# Designing a minibinder against a HEXXH domain protein

The surface this binder covers is broad and chemically mixed. A stretch of strands and loops offers hydrophobic side chains, a recess beside it is lined with hydrogen-bonding groups, and charged residues lie around the edges. It belongs to a HEXXH motif domain-containing protein from Flavobacteriales. Every structure and every effect on binding described here comes from computation, with nothing measured.

The target sequence: MEEQFIDISLARHALLFSDESCGIFTTVENKFNHFLEKRFLKFIKENDLEENYEELNAEEKKNLLRTPEVISKLLWQSNFDQNQLKVFFSYAIEMEGAKLKKKFDYAEYSDSSWTLDGSFFISHTGNDNFETFSTPYLADTKIPIDCFSVYNRMNEEHMPKEWLSTTYDYEEAESLTDNLTQIYNGFYPIVKCLIQKHVYALLLRKIPEKENLFTSGSDGEYVGRIVVCNGHTVEDSVIVDALVHEAIHGLLYMIDELNVWQPSREISSEIGRTVISPWSNNSITIRNLVQAIYVWYGLYHFWDKYGVQISETYRNDRLKLISKGFLLLDLNPYKGILNEKTFAELCLIKNGFA

The starting binder, 82 residues long: RLKRISNDPAYEFLIEAAMIFFGGDGDGDYSGFEDDDEQRSDLIIRLRFIIEKFFPDDEILDELDDMSLDELKDLLDDLKYS

Modelled complex:
């Protein structure tokens, strides 16, 4: 499919966290949403779902395309059977319409279920009766904080105890949600803009047998979804670093749908884990390296500009680690592998740390 | 070569749980693992569980204990993206 061009230099400028950055975040999201909307409307028309979709109001239609599970099925349509996709999108439209109307067409779904973004639980309580309740949102945003859905539980028979993830209880979830809201409210408007434009859902997992294993993650298959594991076990500075880290990945994943700027996963796999990260010291792929350069670059400018009021010690340690990594980085081995524009942009980023 | 299973929520869930710690496009430094041996041991256990559940007759089950951490991460990537 021919795709609309977006200049990759916008990522380098956006991640300076300067006055221009929020305009760039917004432009990238708008182009990404336009791309998604075109794919979705084509599918809706071809599968006789147009009438169901047009019953949604403007906000409901927007929320549908901010649901990472919906985005995933739109971007990876070829991986799924067409009848399965029709059932999935019919369900997604119905559930979005049911959230605030307290109506649900029960016929083809389980007696109780979570909405695809984890924001609402819908329970059938008897003959055409339904109960709904919502998960909290991040501060004044429309980003659901999913503490309770099945997407945060893993309880497979015979699973090692150390892997069992559970949902938080209501008191724990309230405490963690309040902490996240305080962190978010403390961000400067530019940082809030990054999160608002590139984060669509936060999944909060608890792994009680592995309390020392904090991590976060995002995934290009589920654009806009951040997963945080055991976030209750670490200081605010670590949560701040993780949120900004994963939000930057969200930006890069949206750009990746609008520009062929990275090696394909196939090419990266053929080359293998031949790069030693100058930041983590892990063996990583060339694709990991390209993204890591942008993420560490953005984190540098974030901590430099906005980190003192959060933690001066954590900030100074992060700036030192990031700067050292860029000084050690040698891009020359990858010149023939990366396209010329991408290579030039990575060099501009690295040279800023001279 | 093993390929991902589409449209299986349990498969997707188990793969995503492993990806958070060991995979994806991130270059993170948050994990509480003490060293590469601990990471390798944990990833072998996750991959064995996933592969026994979804690909129980695959010969790679006999190879997991001999694979390096990098090879195990490559296998996880195949199960996620292929």
């Amino acid at each position: 499919m021919e795709e609309q061009f977006i200049d990759i230099s916008l990522a380098r400028h956006a991640l300076l966290f300067s006055d221009e950055s929020c305009g760039i975040f917004t432009t990238v999201e708008n182009k990404f949403n336009h791309f998604l909307e075109k794919r979705f409307l084509k599918f809706i028309k071809e599968n006789d779902l147009e009438e169901n979709y047009e019953e949604l109001n403007a906000e409901e239609k927007k929320n549908l395309l901010r649901t990472p599970e919906v985005i995933s099925k739109l971007l990876w349509q070829s991986n799924f059977d067409q009848n399965q996709l029709k059932v999935f999108f019919s369900y997604a439209i119905e559930m979005e319409g049911a959230k605030l109307k307290k109506k649900f067409d029960y016929a083809e779904y389980s007696d109780s279920s979570w909405t695809l973004d984890g924001s609402f639980f819908i329970s059938h309580t008897g003959n055409d009766n339904f109960e709904t309740f919502s998960t909290p949102y991040l501060a004044d945003t429309k980003i659901p904080i999913d503490c309770f859905s099945v997407y945060n539980r893993m309880n497979e028979e015979h699973m090692p105890k150390e892997w069992l993830s559970t949902t938080y209880d209501y008191e724990e979830a309230e405490s963690l949600t309040d902490n996240l809201t305080q962190i978010y409210n403390g961000f400067y408007p530019i940082v809030k803009c990054l999160i608002q434009k590139h984060v669509y859902a936060l999944l909060l997992r608890k792994i009680p047998e592995k309390e020392n294993l904090f991590t976060s993650g995002s995934d290009g298959e589920y654009v806009g979804r951040i997963v945080v594991c055991n976030g209750h076990t670490v200081e605010d500075s670590v949560i701040v670093d993780a949120l900004v880290h994963e939000a930057i990945h969200g930006l890069l994943y949206m750009i990746d749908e609008l520009n062929v700027w990275q090696p394909s996963r196939e090419i990266s796999s053929e080359i293998g884990r031949t790069v030693i990260s100058p930041w983590s010291n892990n063996s990583i792929t060339i694709r990991n390296l390209v993204q890591a350069i942008y993420v560490w670059y953005g984190l540098y400018h974030f901590w430099d500009k906005y980190g003192v009021q959060i933690s001066e010690t954590y900030r100074n340690d992060r700036l030192k680690l990031i700067s050292k990594g860029f000084l050690l980085l040698d891009l020359n081995p990858y010149k023939g592998i990366l396209n010329e524009k991408t290579f030039a942009e990575l060099c501009l980023i690295k040279n800023g740390f001279a | 070569r093993l390929k991902r299973i589409s449209n299986d929520p349990a498969y997707e869930f188990l793969i995503e749980a492993a990806m958070i710690f060991f995979g994806g496009d991130g270059d993170g430094d948050y994990s509480g693992f003490e060293d590469d041996d601990e990471q390798r041991s944990d990833l072998i256990i996750r991959l064995r569980f996933i592969i026994e559940k979804f690909f129980p007759d695959d010969e790679i089950l006999d190879e997991l204990d001999d694979m390096s951490l990098d090879e195990l991460k490559d296998l996880l990537d195949d199960l996620k993206y292929s």

Each step applies a pair of mutations to the binder and compares the result with the parent sequence, the best design up to that point.

## Helices 1 and 2 and the N-terminal loop

We begin in helix 2 with R46Y and F49L, which together make no real difference in silico. R46 rests on the target's W163, and tyrosine keeps that contact while adding M159. Leucine at 49 still reaches the target's M159 and P160, but lacks the phenylalanine's contacts with E156 and H158. The gains and losses may simply cancel, and the parent sequence stays.

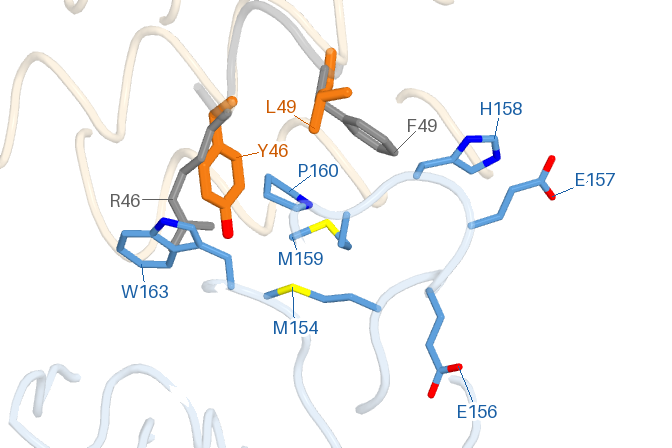
Binder mutations R46Y and F49L beside the target's H158, M159, P160 and W163, with old side chains in gray, new ones in orange and target residues in blue. The close-ups each come from a single predicted structure, whose polar contacts are dashed; only those that persist from model to model count as bonds in the text.

The next step, R4I with A10R, is expected to hurt. In the N-terminal loop, isoleucine gives up R4's salt bridge to the target's E221 and finds no lasting partner. In helix 1, arginine at 10 lies against the target's M154 and pairs with E156. The new salt bridge apparently does not pay for the old one and the added bulk, so we keep neither mutation.

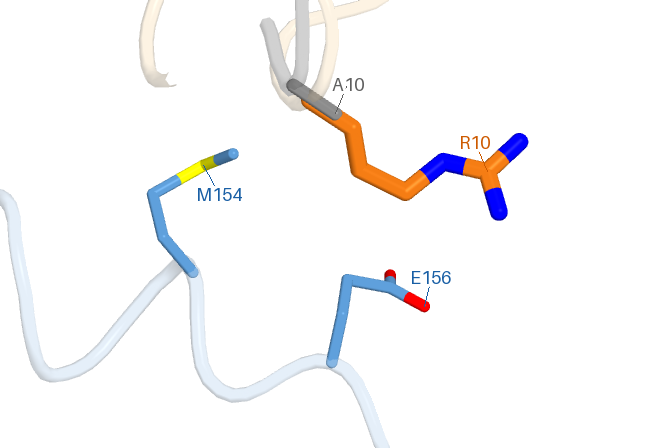
Binder mutation A10R with the target's M154 and E156.

E12L and A17V, both in helix 1, also underperform in silico. Leucine cannot make E12's hydrogen bond to the target's Y222, and valine loses even the glancing contact that A17 has with the target's R205. Both side chains become more hydrophobic without finding target surface to cover, and both are discarded.

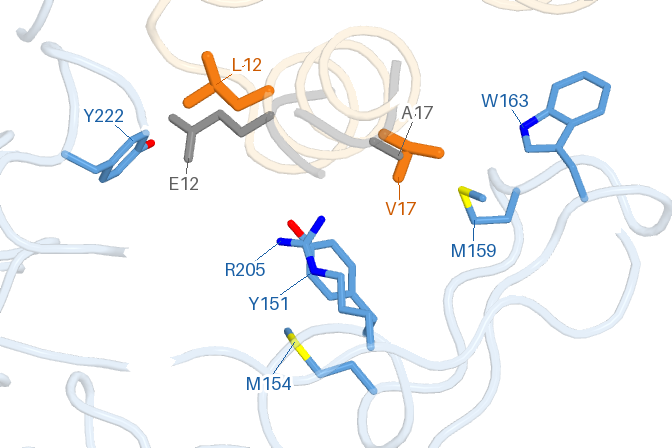
Binder mutations E12L and A17V, with target residues including R205 and Y222.

Now take S6Y with F49H, a pair that outperforms the parent sequence in silico. S6 offers a hydrogen bond to the backbone of the target's N79. Tyrosine also bonds to N79, and lays its ring against that residue and F80. Histidine at 49, meanwhile, only grazes the target's H158, where phenylalanine packed extensively. The contacts point to the tyrosine as the source of the gain, though the pair cannot be separated. Both mutations enter the parent sequence.

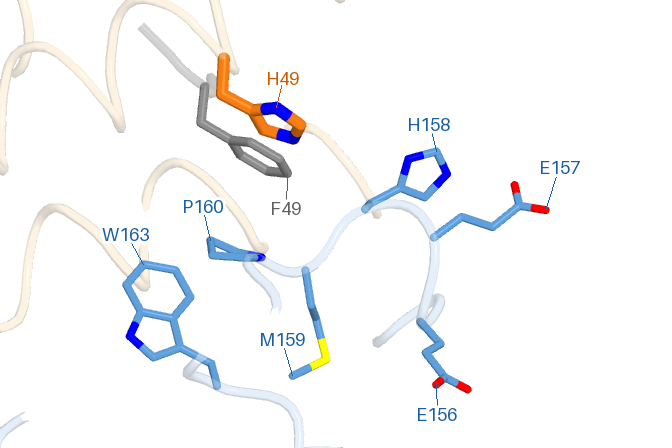
Binder mutation F49H beside the target's H158, M159 and P160.

## The charged face of helix 4

K73G with K80R is expected to hurt badly. Glycine removes the side chain that lies along the target's R273, and it is a poor helix former. K80 pairs with the target's D219 and E221, whereas arginine holds only D219. The binder also shifts, and its D25 loses a hydrogen bond to the target's Y253. This suggests that helix 4 helps position other parts of the interface, and we leave it as it was.

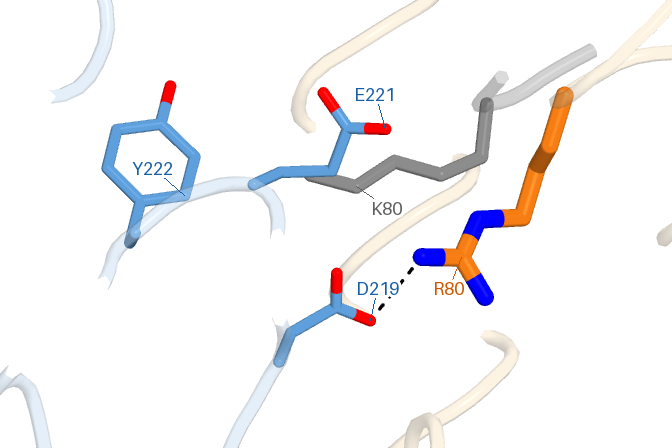
Binder mutation K80R with the target's D219, E221 and Y222.

D77Q and D78Y, in the same helix, underperform by a wide margin in silico. In the parent sequence, D77 forms a salt bridge with the target's R273, while D78 just brushes S269. The variant cannot be placed reliably on the target, so we have no new contacts to read. Losing negative charge beside the arginine is a plausible cause, and the pair is dropped.

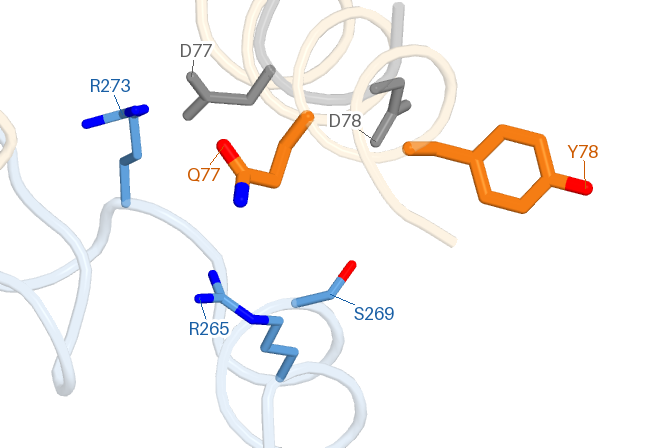
Binder mutations D77Q and D78Y near the target's R265, S269 and R273.

## Helix 1 and its flanking loops

A large loss is also predicted for N7D with A10V. N7 sits against the target's F80 and hydrogen-bonds to Q84, and A10 now rests on the target's H158. Again the model finds no trustworthy binding position. Aspartate replaces an amide that can donate hydrogen bonds with a charge, and branched valine may crowd a spot that suits alanine. Either could be responsible, and neither is kept.

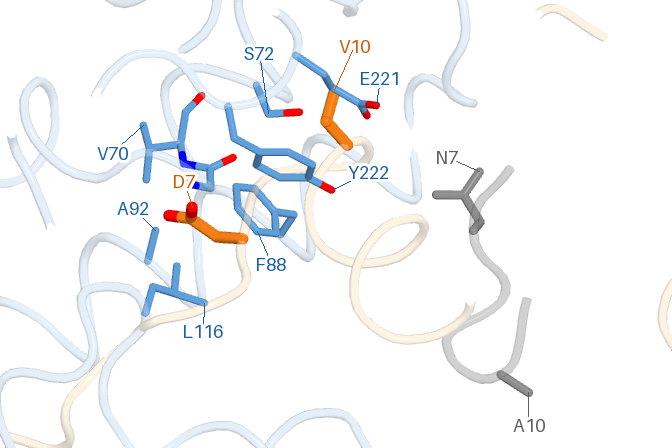
The N7D and A10V variant laid onto the pose of the parent sequence, with target residues including E69, F88, E221 and Y222.

Next come E12K and G24N, which are expected to hurt severely. E12 bonds to the target's Y222 but sits near the like-charged E69, and lysine instead forms a salt bridge with E221. Yet the binder's R4 loses its own bridge to E221, and Y6 loses its hydrogen bond to the target's N79 and its packing on F80. The lysine may be taking a partner already in use. Asparagine at 24, in the loop after helix 1, only skims the target's N288. The parent sequence stands.

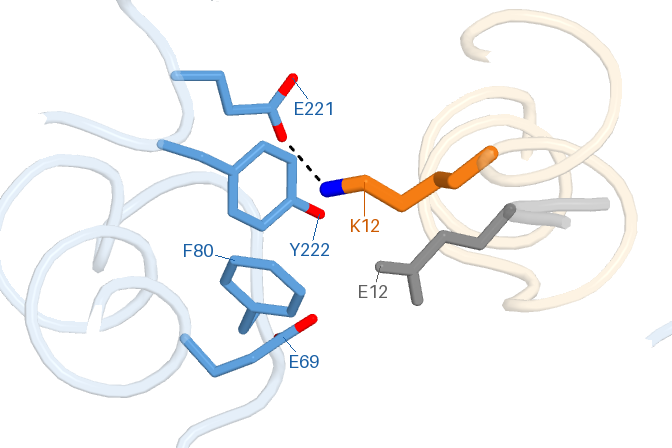
Binder mutation E12K among the target's E69, F80, E221 and Y222.

With D27G and Y81L, the design strongly underperforms in silico. D27 reaches from that loop into the recess, hydrogen-bonding to the target's S277, S280 and W296, and glycine can do none of this. In helix 4, leucine loses Y81's bond to the target's D219 and most of its contact with R265. The binder moves, and its D25 lets go of the target's Y253 and R265. D27 looks like an anchor for the loop, although Y81L may share the blame. We reject both.

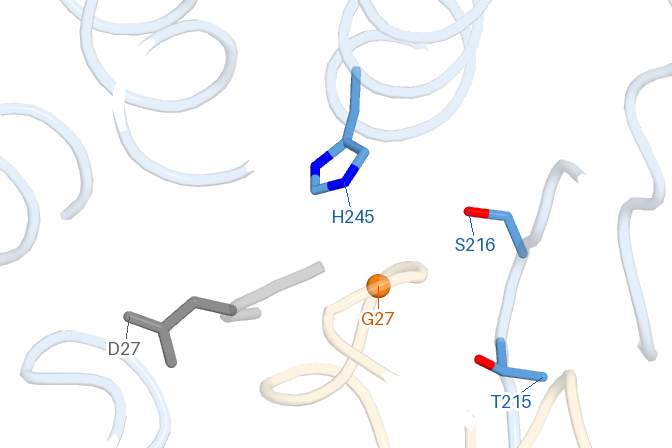
Binder mutation D27G near the target's T215, S216 and H245, with the old binder laid onto the new pose.

L14E and F21W, on the hydrophobic face of helix 1, are expected to hurt greatly. L14 contacts the target's P160, and F21 fits against I207, L213 and T215. The variant has no dependable pose and is set aside. A charge is probably costly in such nonpolar surroundings, and tryptophan may be too large for the space phenylalanine fills.

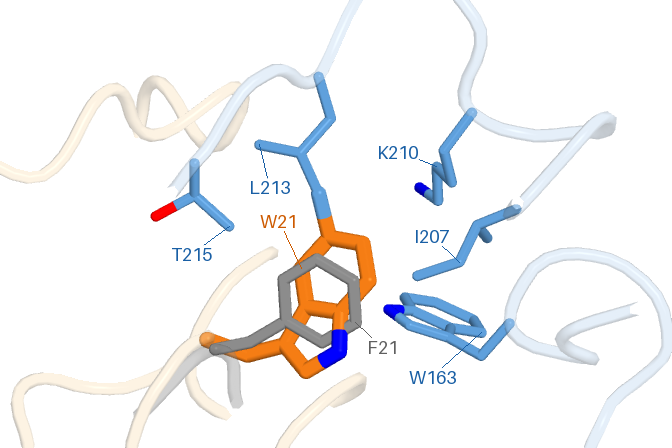
Binder mutation F21W among the target's W163, I207, K210, L213 and T215.

A17E with E34D likewise falls far below the parent sequence in silico and is not kept. A17 is only just in reach of the target's W163, the loop residue E34 has no stable partner, and the variant yields no reliable complex. These contacts do not explain so large a loss. One possibility is that position 17 has little room, which would also fit the earlier result with valine.

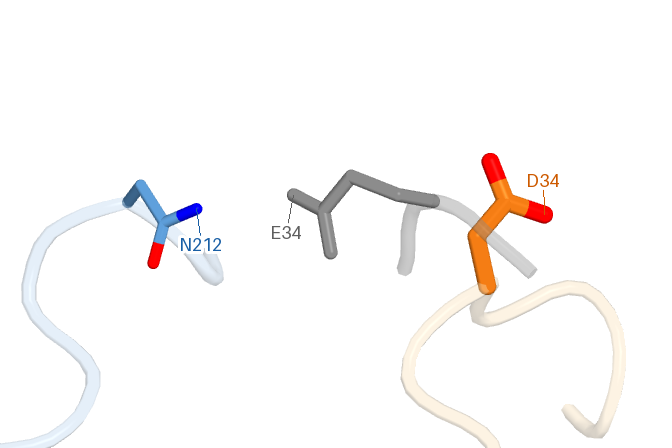
Binder mutation E34D near the target's N212, with the variant laid onto the pose of the parent sequence.

## The acidic loop and the rim

The step to E34L and D70L is expected to hurt. Position 34 stays clear of the target. At 70, in helix 4, leucine still lies against the target's R273 but cannot make the aspartate's hydrogen bond to S283, and the binder's D74 loses its salt bridge to R273. This patch seems to need polar partners as well as cover, so the parent sequence remains.

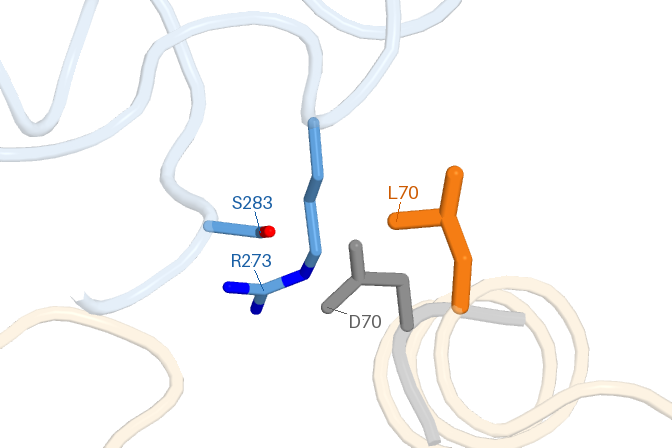
Binder mutation D70L with the target's R273 and S283.

G24N returns, now with D25L, and the pair underperforms in silico. D25 hydrogen-bonds to the target's Y253 and pairs with R265, while leucine merely rests on D219. The binder shifts, and N24 bonds to the target's R273 and N288, but the binder's D27 comes away from S277 and S280. The new bonds appear to be a poor trade for the aspartate network, and we do not take them forward.

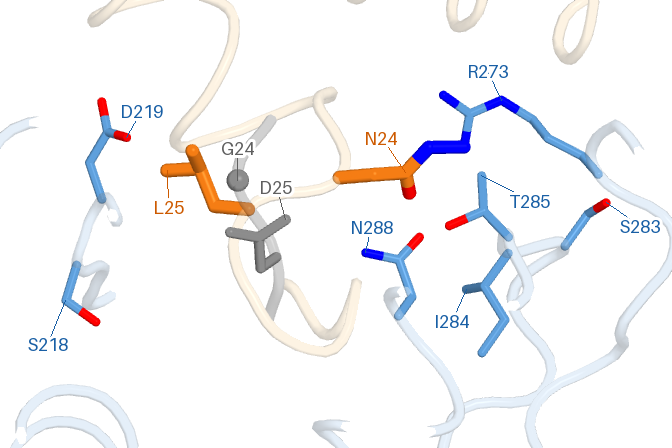
Binder mutations G24N and D25L, with target residues including D219, R273 and N288.

Y6L with H49V is also expected to hurt. Leucine at 6 still touches the target's N79, but without the hydrogen bond or the ring contact with F80. Valine at 49 packs against the target's H158, which histidine only grazes. The result fits the idea that tyrosine is useful at 6, though once more position 49 changes with it. Y6 and H49 stay.

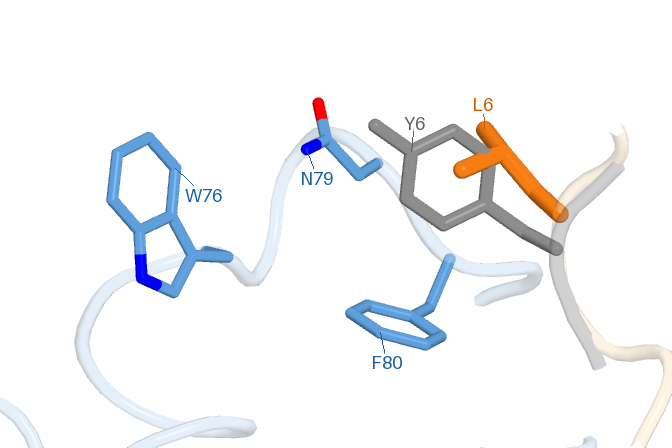
Binder mutation Y6L beside the target's W76, N79 and F80.

For E12D and F33R, the prediction is essentially unchanged. The shorter aspartate loses the bond to the target's Y222 but also escapes the nearby charge of E69. Arginine at loop position 33 gives up packing on the target's L213 and scarcely reaches N212, while the binder's E34 gains a salt bridge to K210. These contacts seem negotiable, but with no gain we keep the parent sequence.

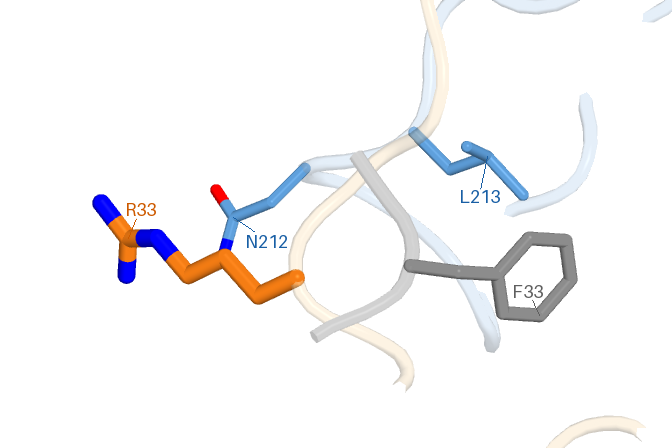
Binder mutation F33R beside the target's N212 and L213.

## The contact faces of helices 2 and 4

D42E and R46Y together outperform the parent sequence in silico. Glutamate keeps D42's salt bridge to the target's K210, and its extra length lets it pack against W163 and hydrogen-bond to it. Tyrosine at 46 covers the target's P160 as well as W163, and the binder's F21 joins them on that tryptophan. R46Y brought no net gain alongside F49L, so the benefit may come from E42 or from the combination. Both mutations are carried forward.

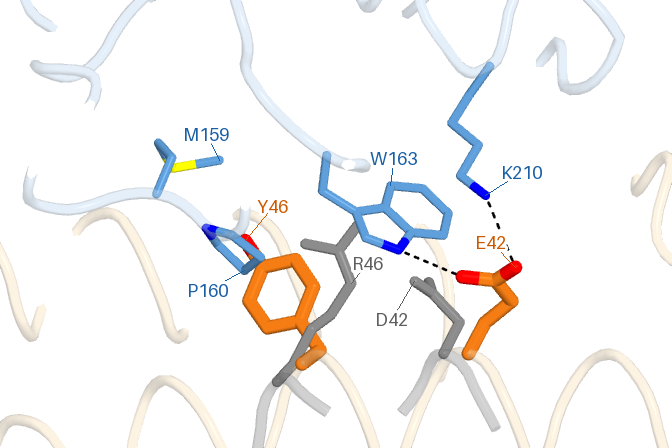
Binder mutations D42E and R46Y around the target's M159, P160, W163 and K210.

A10D with Y81L underperforms this new parent sequence in silico and is discarded. Aspartate at 10 adds contact with the target's M154, but brings a charge to that nonpolar side chain. Leucine at 81 still packs on the target's R265 without the tyrosine's hydrogen bond to it, and the binder's D25 loses its salt bridge to the same arginine. The tyrosine may help hold R265 in place.

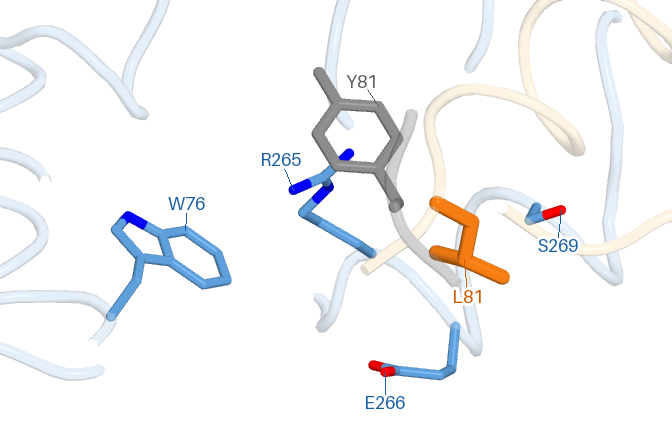
Binder mutation Y81L with the target's W76, R265, E266 and S269.

## The interface as a whole

The best design carries S6Y, D42E, R46Y and F49H. It far outperforms the starting binder in silico, and its interface is modelled with confidence.

Its sequence: RLKRIYNDPAYEFLIEAAMIFFGGDGDGDYSGFEDDDEQRSELIIYLRHIIEKFFPDDEILDELDDMSLDELKDLLDDLKYS

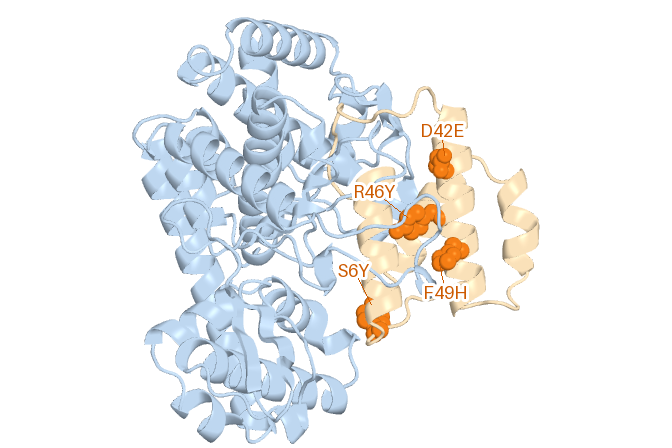
The final complex, with the target in pale blue, the binder in pale orange and the side chains that differ from the start as orange spheres.

What does this target want? Because mutations come in pairs, the reading of each position is an inference. The predictions favor a hydrophobic face on helix 1, with F13, L14, I20 and F21 covering target residues such as M154, M159, V227 and L213, and small alanines at 10 and 17. They favor the binder's E42 and Y46 around the target's W163, and a tyrosine at 6 that can both pack and hydrogen-bond near the target's N79 and F80, with N7 retained beside it.

In the acidic loop, the predictions favor glycine at 24 and aspartates at 25 and 27, the first facing the target's Y253 and R265 and the second its S277, S280 and W296. Helix 4 does best with D70, K73, D74 and D77 around the target's R273 and with Y81 on R265, while the binder's R4 and K80 answer the target's E221 and D219.

The changes to avoid, as modelled, are putting charge or extra bulk into the contact face of helix 1, replacing hydrogen-bonding side chains with leucine or glycine, and adding a salt bridge at the expense of an existing one.